# Designing a minibinder for 6-carboxy-5,6,7,8-tetrahydropterin synthase

The target is 6-carboxy-5,6,7,8-tetrahydropterin synthase from Actinomycetes.

Target sequence: MYQAHLTHTFHAAHRLPHLGGKCANLHGHTWTTTVTITTPQLTEDGTIIEFGAFKTRMRTWIDNNLDHAALLGTDDPLTPSLREQGCRVAEFGRAPYGPHPWPTVEAVAELIAYHAQTWLAQAENHADEHGTWYSDTPTRCRITQVTVQETPTNTATWTES

Starting binder sequence: MKIEVEEPYGLARIRFEGEGNKAEVLYDQQEKQAFVRYLEVAPGVYYKLKPIILADDIVEVDIYRVDKKGEEKLVAEVKVKLSR

Modelled complex:
């Protein structure tokens, strides 16, 4: 089995008012996420995948959906207030940010893991004339792990089961 | 034959399992794109999954069983409406 670890950093604020304490205040982190791609077999060029395409899709998605955003729960009263003021809000509990109603480090890890499936699928597949992406052979690669680090000492890990 | 559907992230995932085959369709509502992935393929009989994007928030997956002669038979239609 071969693995590649692809890392991207973004800046976002969040709060977890349901937990109380310091986490109830809006605060920011520099977040670092690492996505792990696993395959049993290398390409004939000796690579897992073409990493440039995957990294571009990963970066673009994170930059458009998480970077410089406030990560807030859909039931957080701050959510409509910040939106009214023109802030970017990533609203946890709704698509595309998933069913978890609060932006915990664990929820962010799972969120990235779900969307990374499409970045991998685009990197491995061919589009047809209708824009559907196919593989004619069994898929080689999987997303097996995502880590999200919000502080030097606080990291959450999602693993494929 | 087992079919599982998840859609909590604006990403519908329709997984099929049957006769030693595993396959899935991913539909990304943000990008309005569908992806077909064949995870395991058994010898002799295999399955084709055909996603049809009916609307921005609706995807249908038609599942065909292909026998040794190459004859296709529709065995399931799975329609998913993504919430939100």
């Amino acid at each position: 089995m071969y693995q590649a670890h692809l890392t991207h950093t973004f800046h976002a604020a969040h709060r977890l008012p349901h937990l109380g304490g310091k986490c109830a205040n809006l605060h920011g982190h520099t977040w670092t996420t690492t996505v792990t791609i696993t395959t049993p077999q290398l390409t004939e060029d000796g690579t897992i995948i073409e990493f440039g395409a995957f990294k571009t899709r990963m970066r673009t998605w994170i930059d458009n959906n998480l970077d410089h955003a406030a990560l807030l729960g859909t039931d957080d009263p701050l959510t409509p207030s910040l939106r009214e003021q023109g802030c970017r809000v990533a609203e946890f509990g709704r698509a595309p940010y998933g069913p978890h109603p609060w932006p915990t480090v664990e929820a962010v890890a799972e969120l990235i893991a779900y969307h990374a499936q499409t970045w991998l699928a685009q990197a491995e597949n061919h589009a047809d004339e209708h824009g559907t992406w196919y593989s004619d052979t069994p898929t080689r690669c999987r997303i097996t792990q995502v880590t999200v680090q919000e502080t030097p000492t606080n990291t959450a890990t999602w693993t494929e089961s | 034959m087992k079919i599982e559907v998840e859609e909590p992230y604006g990403l519908a995932r329709i997984r099929f399992e049957g006769e030693g085959n595993k396959a899935e369709v991913l539909y990304d509502q943000q990008e309005k794109q569908a992806f077909v992935r064949y995870l395991e393929v058994a010898p002799g009989v295999y399955y084709k999954l055909k996603p049809i994007i009916l609307a921005d928030d609706i995807v249908e997956v038609d599942i065909y069983r292909v026998d040794k002669k190459g004859e296709e038979k529709l065995v399931a239609e799975v329609k998913v409406k993504l919430s939100r």

Every structure and binding effect discussed here is a computed prediction, and nothing has been measured.

## The binder's loops and fourth strand

The starting design is our baseline, and the first candidate carries the substitution Y9R. Binder Y9, in a loop, lies against target Y97, G98, P99, E110, L111 and Y114, with hydrogen bonds to E110 and, through its backbone, H115. How does Y9R stack up against the baseline on predicted binding?

Prediction: Roughly level, so the baseline stays. The arginine lies along target G93, R94, A95 and G98 and hydrogen-bonds to the G93 backbone. These contacts may make up for the lost aromatic packing.

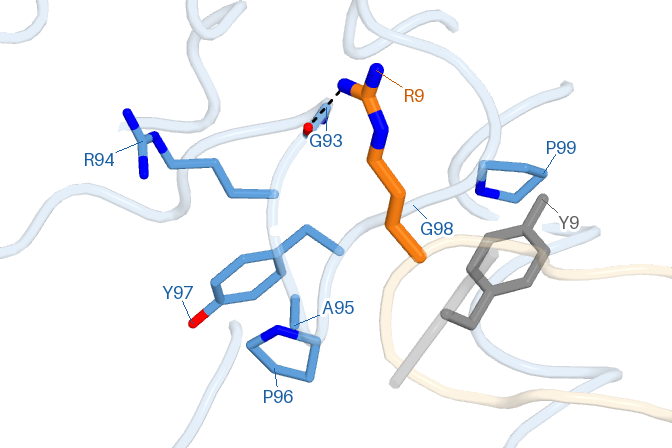
Y9R beside target residues G93 to P99, with the old side chain in gray, the new one in orange and target residues in blue. These views use one predicted model apiece and draw its polar contacts as dashes; the text follows the consensus of the predictions, so the two can differ.

Now consider Y9I+L26Y+V36R. Besides that same tyrosine, it replaces third-strand L26, which touches target Q117, and fourth-strand V36, which pairs backbones with target W133 and touches Y134. Does this combination hurt modelled binding?

Prediction: No, binding is essentially unchanged, and we keep the baseline. Binder I9 rests on the target's G93 to P99 stretch, Y26 hydrogen-bonds to target Q117 and reaches T118, and R36 preserves the valine's contacts. Gains and losses may cancel, but we cannot separate them.

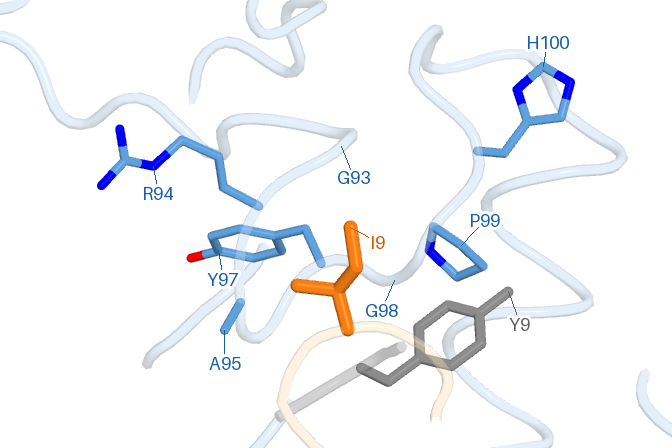
Y9I near target G93, R94, A95, G98 and P99.

Binder Q30, in another loop, hydrogen-bonds to target N65 and leans on P96. Does Q30L reduce the expected affinity?

Prediction: No, affinity seems steady, and the baseline stands. Leucine still meets target P96, but its side chain cannot hydrogen-bond, which suggests that the link to N65 is dispensable here.

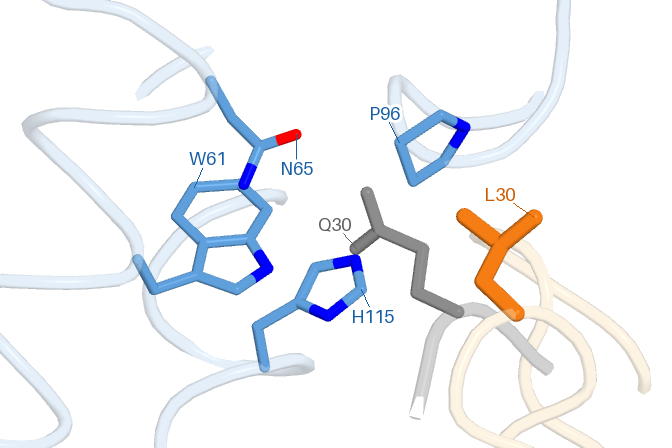
Q30L among target W61, N65, P96 and H115.

Take R13A+A34V+R84E. On the binder, second-strand R13 touches target Y114, fourth-strand A34 pairs backbones with target W133, and terminal R84 sits near another positive charge, target R94. How does this candidate compare with the baseline?

Prediction: About even, so it is set aside. Binder A13 makes no lasting contact, V34 keeps the pairing, and E84 forms a backbone hydrogen bond with target A95. Relief of charge repulsion may offset the packing lost at position 13 and against target T132 and Y134.

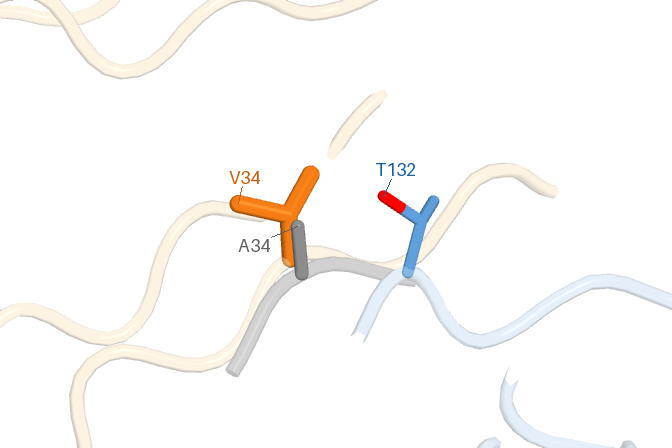
A34V next to target T132.

Binder G10, in a loop, grazes target A95 and P96. A34 pairs with target W133, and its neighbour F35 nestles among target T118, A121, Q122 and W133. Does G10K+A34S+F35H hurt computed binding?

Prediction: Yes, it hurts, and we drop it. The binder cannot be placed reliably, so there are no new contacts to read. Crowding at position 10 or a more polar ring at 35 could contribute, though neither is tested alone.

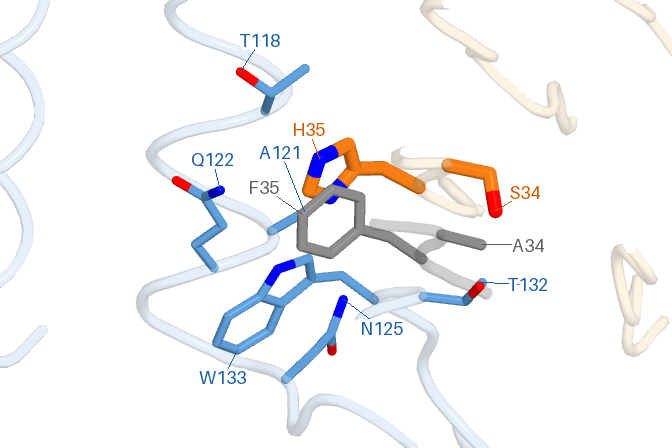
F35H and A34S with target T118, A121, Q122 and W133.

Return to binder Q30, whose neutral side chain meets target N65 and P96. Does Q30E lower the predicted affinity?

Prediction: Yes, affinity seems to fall, so glutamine stays. No dependable bound arrangement emerges. Since leucine is tolerated and glutamate has nearly the shape of glutamine, the negative charge is the likely problem.

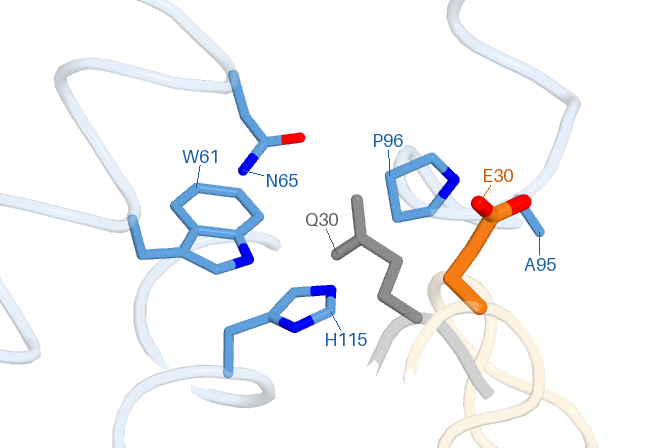
Q30E near target W61, N65, A95, P96 and H115.

Y9L replaces the binder ring that spans the target's Y97 to P99 loop and the helix bearing E110 and Y114. Where does its modelled binding stand against the baseline?

Prediction: Behind it, with the binder's placement uncertain, so tyrosine remains. Losing the ring cannot be the whole reason, because arginine holds level, as does isoleucine alongside other substitutions. The contacts leave the difference unexplained.

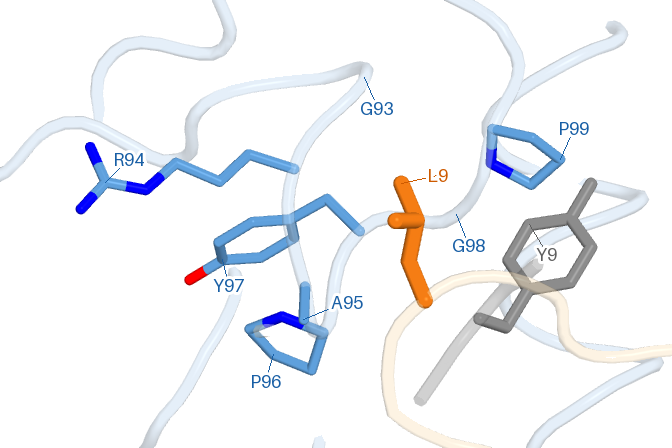
Y9L beside target residues G93 to P99.

## The binder's first strand

Binder P8 sits in the first strand and rests against target P99. Does P8K harm predicted binding?

Prediction: No, it helps greatly, and this candidate becomes the baseline. Binder K8 and E6 both lie against target Y114, and binder R84 gains a backbone hydrogen bond with target A95, while binder V41 leaves target P138. Lysine may let the strand settle in a way that rigid proline prevents, and its charge plausibly suits nearby target E110.

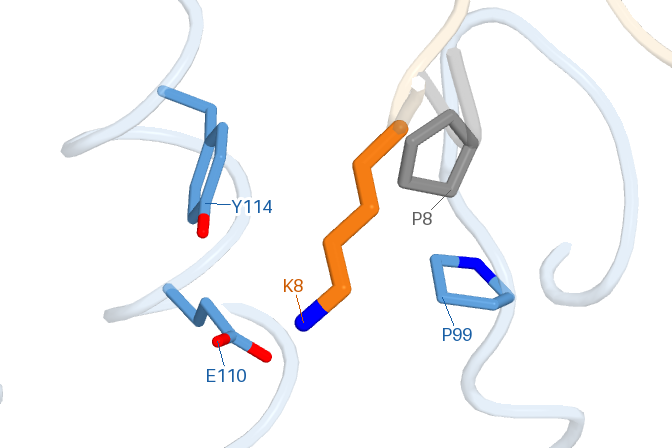
P8K with target P99, E110 and Y114.

K8E reverses the charge of the lysine now resting on target Y114. Does it reduce the expected affinity?

Prediction: Yes, affinity seems to drop sharply, and we keep lysine. The glutamate touches target P99 and sits close to negatively charged E110. Repulsion is a likely cause, and it appears that simply removing proline is not enough.

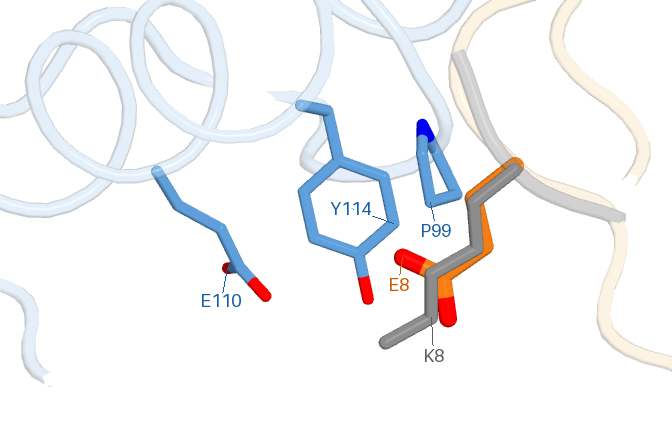
K8E with target P99, E110 and Y114.

## The first hairpin and the fourth strand

Next comes E6V+Q33L+R37T. Binder E6 hydrogen-bonds to target Y114, and fourth-strand Q33 to target Q122. Further along that strand, R37 forms a salt bridge with target E124, touches T139 and hydrogen-bonds to the C141 backbone. How does this candidate measure up on computed binding?

Prediction: Far behind the baseline, which stays. Binder V6 has no stable contact, L33 lies against target G131 and W133, and T37 only brushes target N125. Threonine lacks arginine's reach and charge, a plausible cost, but any of the three substitutions could contribute.

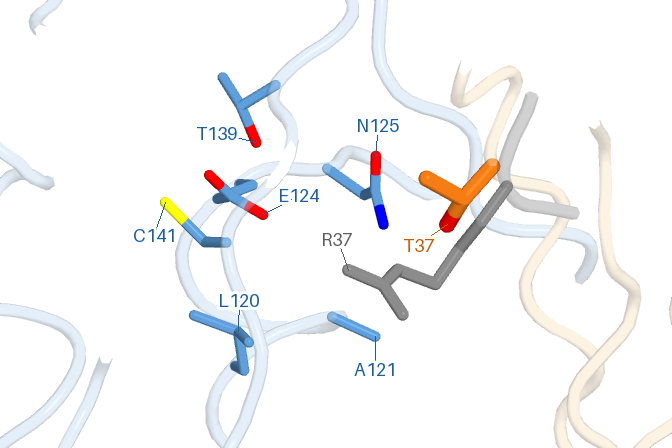
R37T near target E124, N125, T139 and C141.

Binder G10 has no side chain and makes only glancing contact with target A95. Does G10V hurt modelled binding?

Prediction: Yes, badly, so glycine is retained. Valine presses on target A95 and P96, but binder E6, L11 and R84 lose their packing against target Y114, H115 and R94, respectively. A branched side chain may distort this turn or push the surfaces apart.

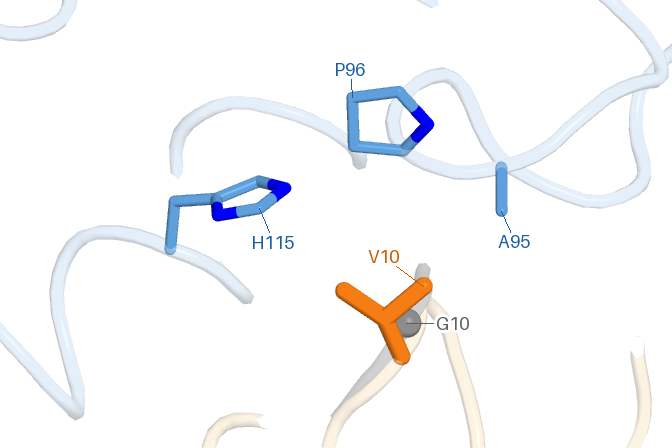
G10V beside target A95, P96 and H115.

E6L+V36Y+R37Q again replaces binder E6, on target Y114, and R37, bridged to target E124. It also changes V36, which meets target W133 and Y134. Does it weaken the predicted affinity?

Prediction: Yes, affinity seems much lower, and the candidate is discarded. Binder Y36 keeps the valine's contacts, but L6 finds no steady partner and Q37 merely skims target A121, N125 and T139. Both candidates that replace E6 and R37 fare poorly, which implicates those positions without distinguishing them.

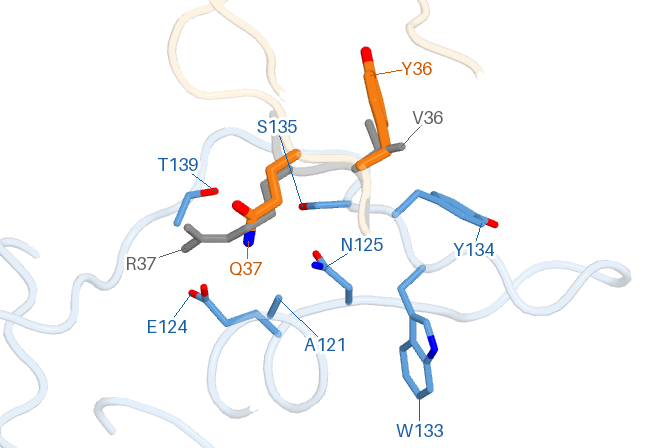
R37Q and V36Y with target E124, N125, W133, Y134 and T139.

## The fifth strand and the periphery

Binder L49, on the fifth strand, has no consistent contact with the target. How does L49A stack up against the baseline on expected binding?

Prediction: Ahead of it, so L49A joins P8K in the baseline. Alanine only grazes target T132 and W133. Elsewhere, binder F35 and V36 gain contacts with target N125, and binder R37 with target A121, while binder E6 leaves target Y114 and Q33 loses its hydrogen bond to target Q122. The smaller side chain may let the fourth strand seat more closely.

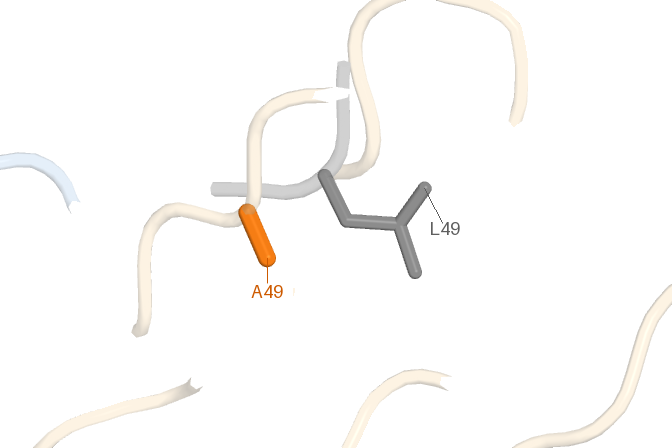
L49A, with the old binder laid onto the new pose and no target residue near enough to draw.

G18D+L39E+P43E adds three acidic residues to the binder. Second-strand G18 and loop residue P43 have no regular target partner, and fourth-strand L39 just brushes target T139. Does the combination hurt computed binding?

Prediction: No, it helps, and all three enter the baseline. None of the new residues steadily touches the target. Binder Y9 gains a backbone hydrogen bond to target H115 and L11 meets target T118, while K8 loses a salt bridge to target E110 present in the preceding baseline. The benefit looks indirect and cannot be credited to any one substitution.

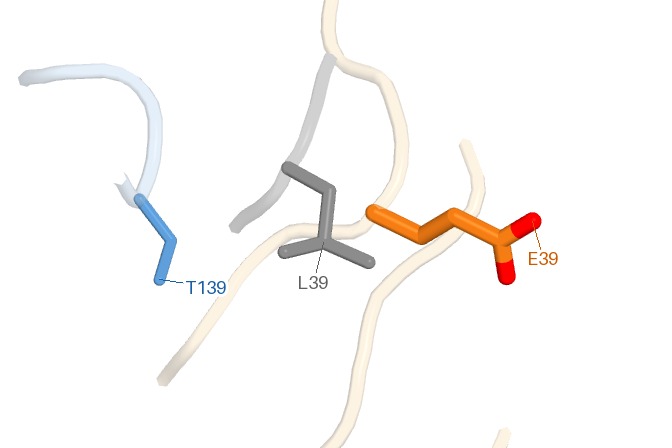
L39E near target T139.

Now take A49L+D56E+K73E. Binder A49 lightly touches target T132 and W133, while loop residue D56 and seventh-strand K73 make no lasting contact. Does this candidate reduce the modelled affinity?

Prediction: Yes, affinity seems to fall steeply, and the baseline holds. None of the replacements engages the target. Binder E6 and K8 recover their bonds to target Y114 and E110, but binder F35, R37 and Y38 lose contacts with target N125, A121 and S135. This partly reverses the changes seen with L49A, making leucine the leading suspect, although the other two substitutions may add to the loss.

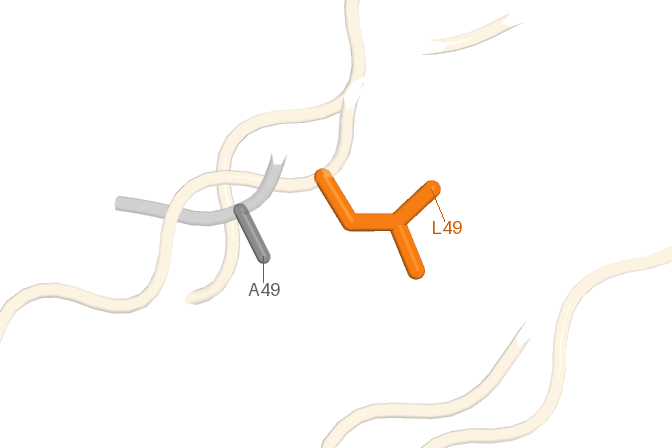
A49L, with the old binder overlaid on the new pose and no target residue within drawing range.

## Beside target Q117 and W133

Binder L26 rests on Q117 in a target helix. How does L26F compare with the baseline on predicted binding?

Prediction: Behind it, so leucine stays. The ring reaches target T118 as well as Q117, but among other shifts, binder Y9 and Y38 lose backbone hydrogen bonds to target H115 and T139. Bulk may nudge the binder out of place. The earlier tyrosine may have compensated by hydrogen-bonding to Q117, though it came with other substitutions on a different baseline.

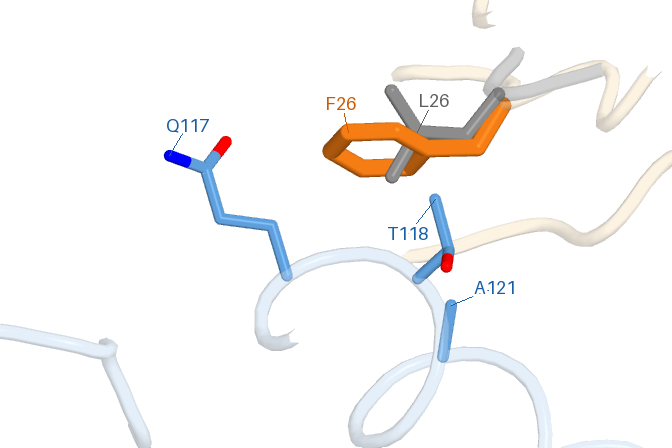
L26F beside target Q117, T118 and A121.

Binder Q33, on the fourth strand, now lies against target W133. Does Q33D hurt the expected binding?

Prediction: No, binding is much the same, and the baseline is kept. Aspartate retains that packing and adds a hydrogen bond to target W133, while binder Y9 loses its backbone bond to target H115, perhaps an even trade.

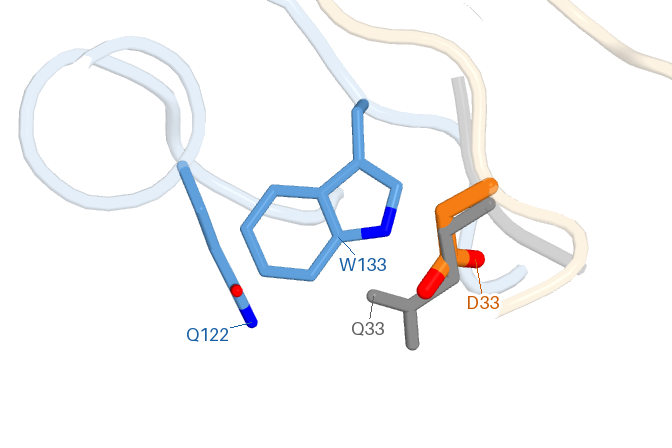
Q33D with target Q122 and W133.

## The whole interface

The best design carries P8K+G18D+L39E+P43E+L49A and is predicted to bind far better than the start, with a confidently modelled interface.

Final sequence: MKIEVEEKYGLARIRFEDEGNKAEVLYDQQEKQAFVRYEEVAEGVYYKAKPIILADDIVEVDIYRVDKKGEEKLVAEVKVKLSR

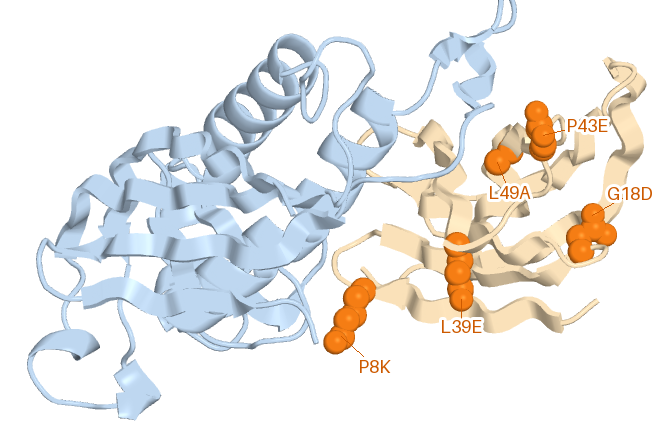
The whole final complex, with the target in pale blue, the binder in pale orange and side chains that differ from the start as orange spheres.

So what does this target want? Around the binder's first turn, the predictions favor lysine at 8, against target Y114 and near E110, and glycine at 10. Binder Y9 makes broad contacts between a target loop and helix, although arginine does about as well in the starting design. Leucines at 11 and 26 lie along that helix, and position 30 does best uncharged.

Along the fourth strand, the favored design places aromatic F35 against target A121, Q122, N125 and W133, and long, positive R37 at target E124, though neither is tested alone. Binder Y38 holds the target's S135 to T139 loop. On the fifth strand, Y46 meets target Y134, K48 forms a salt bridge with target D128, and a small side chain is preferred at 49. Acidic residues at 18, 39 and 43 are favored as a group.

The predictions argue against glutamate at binder position 8 or 30, leucine at 9 or 49, added bulk at 10, phenylalanine at 26, and replacing E6 and R37 together with uncharged residues.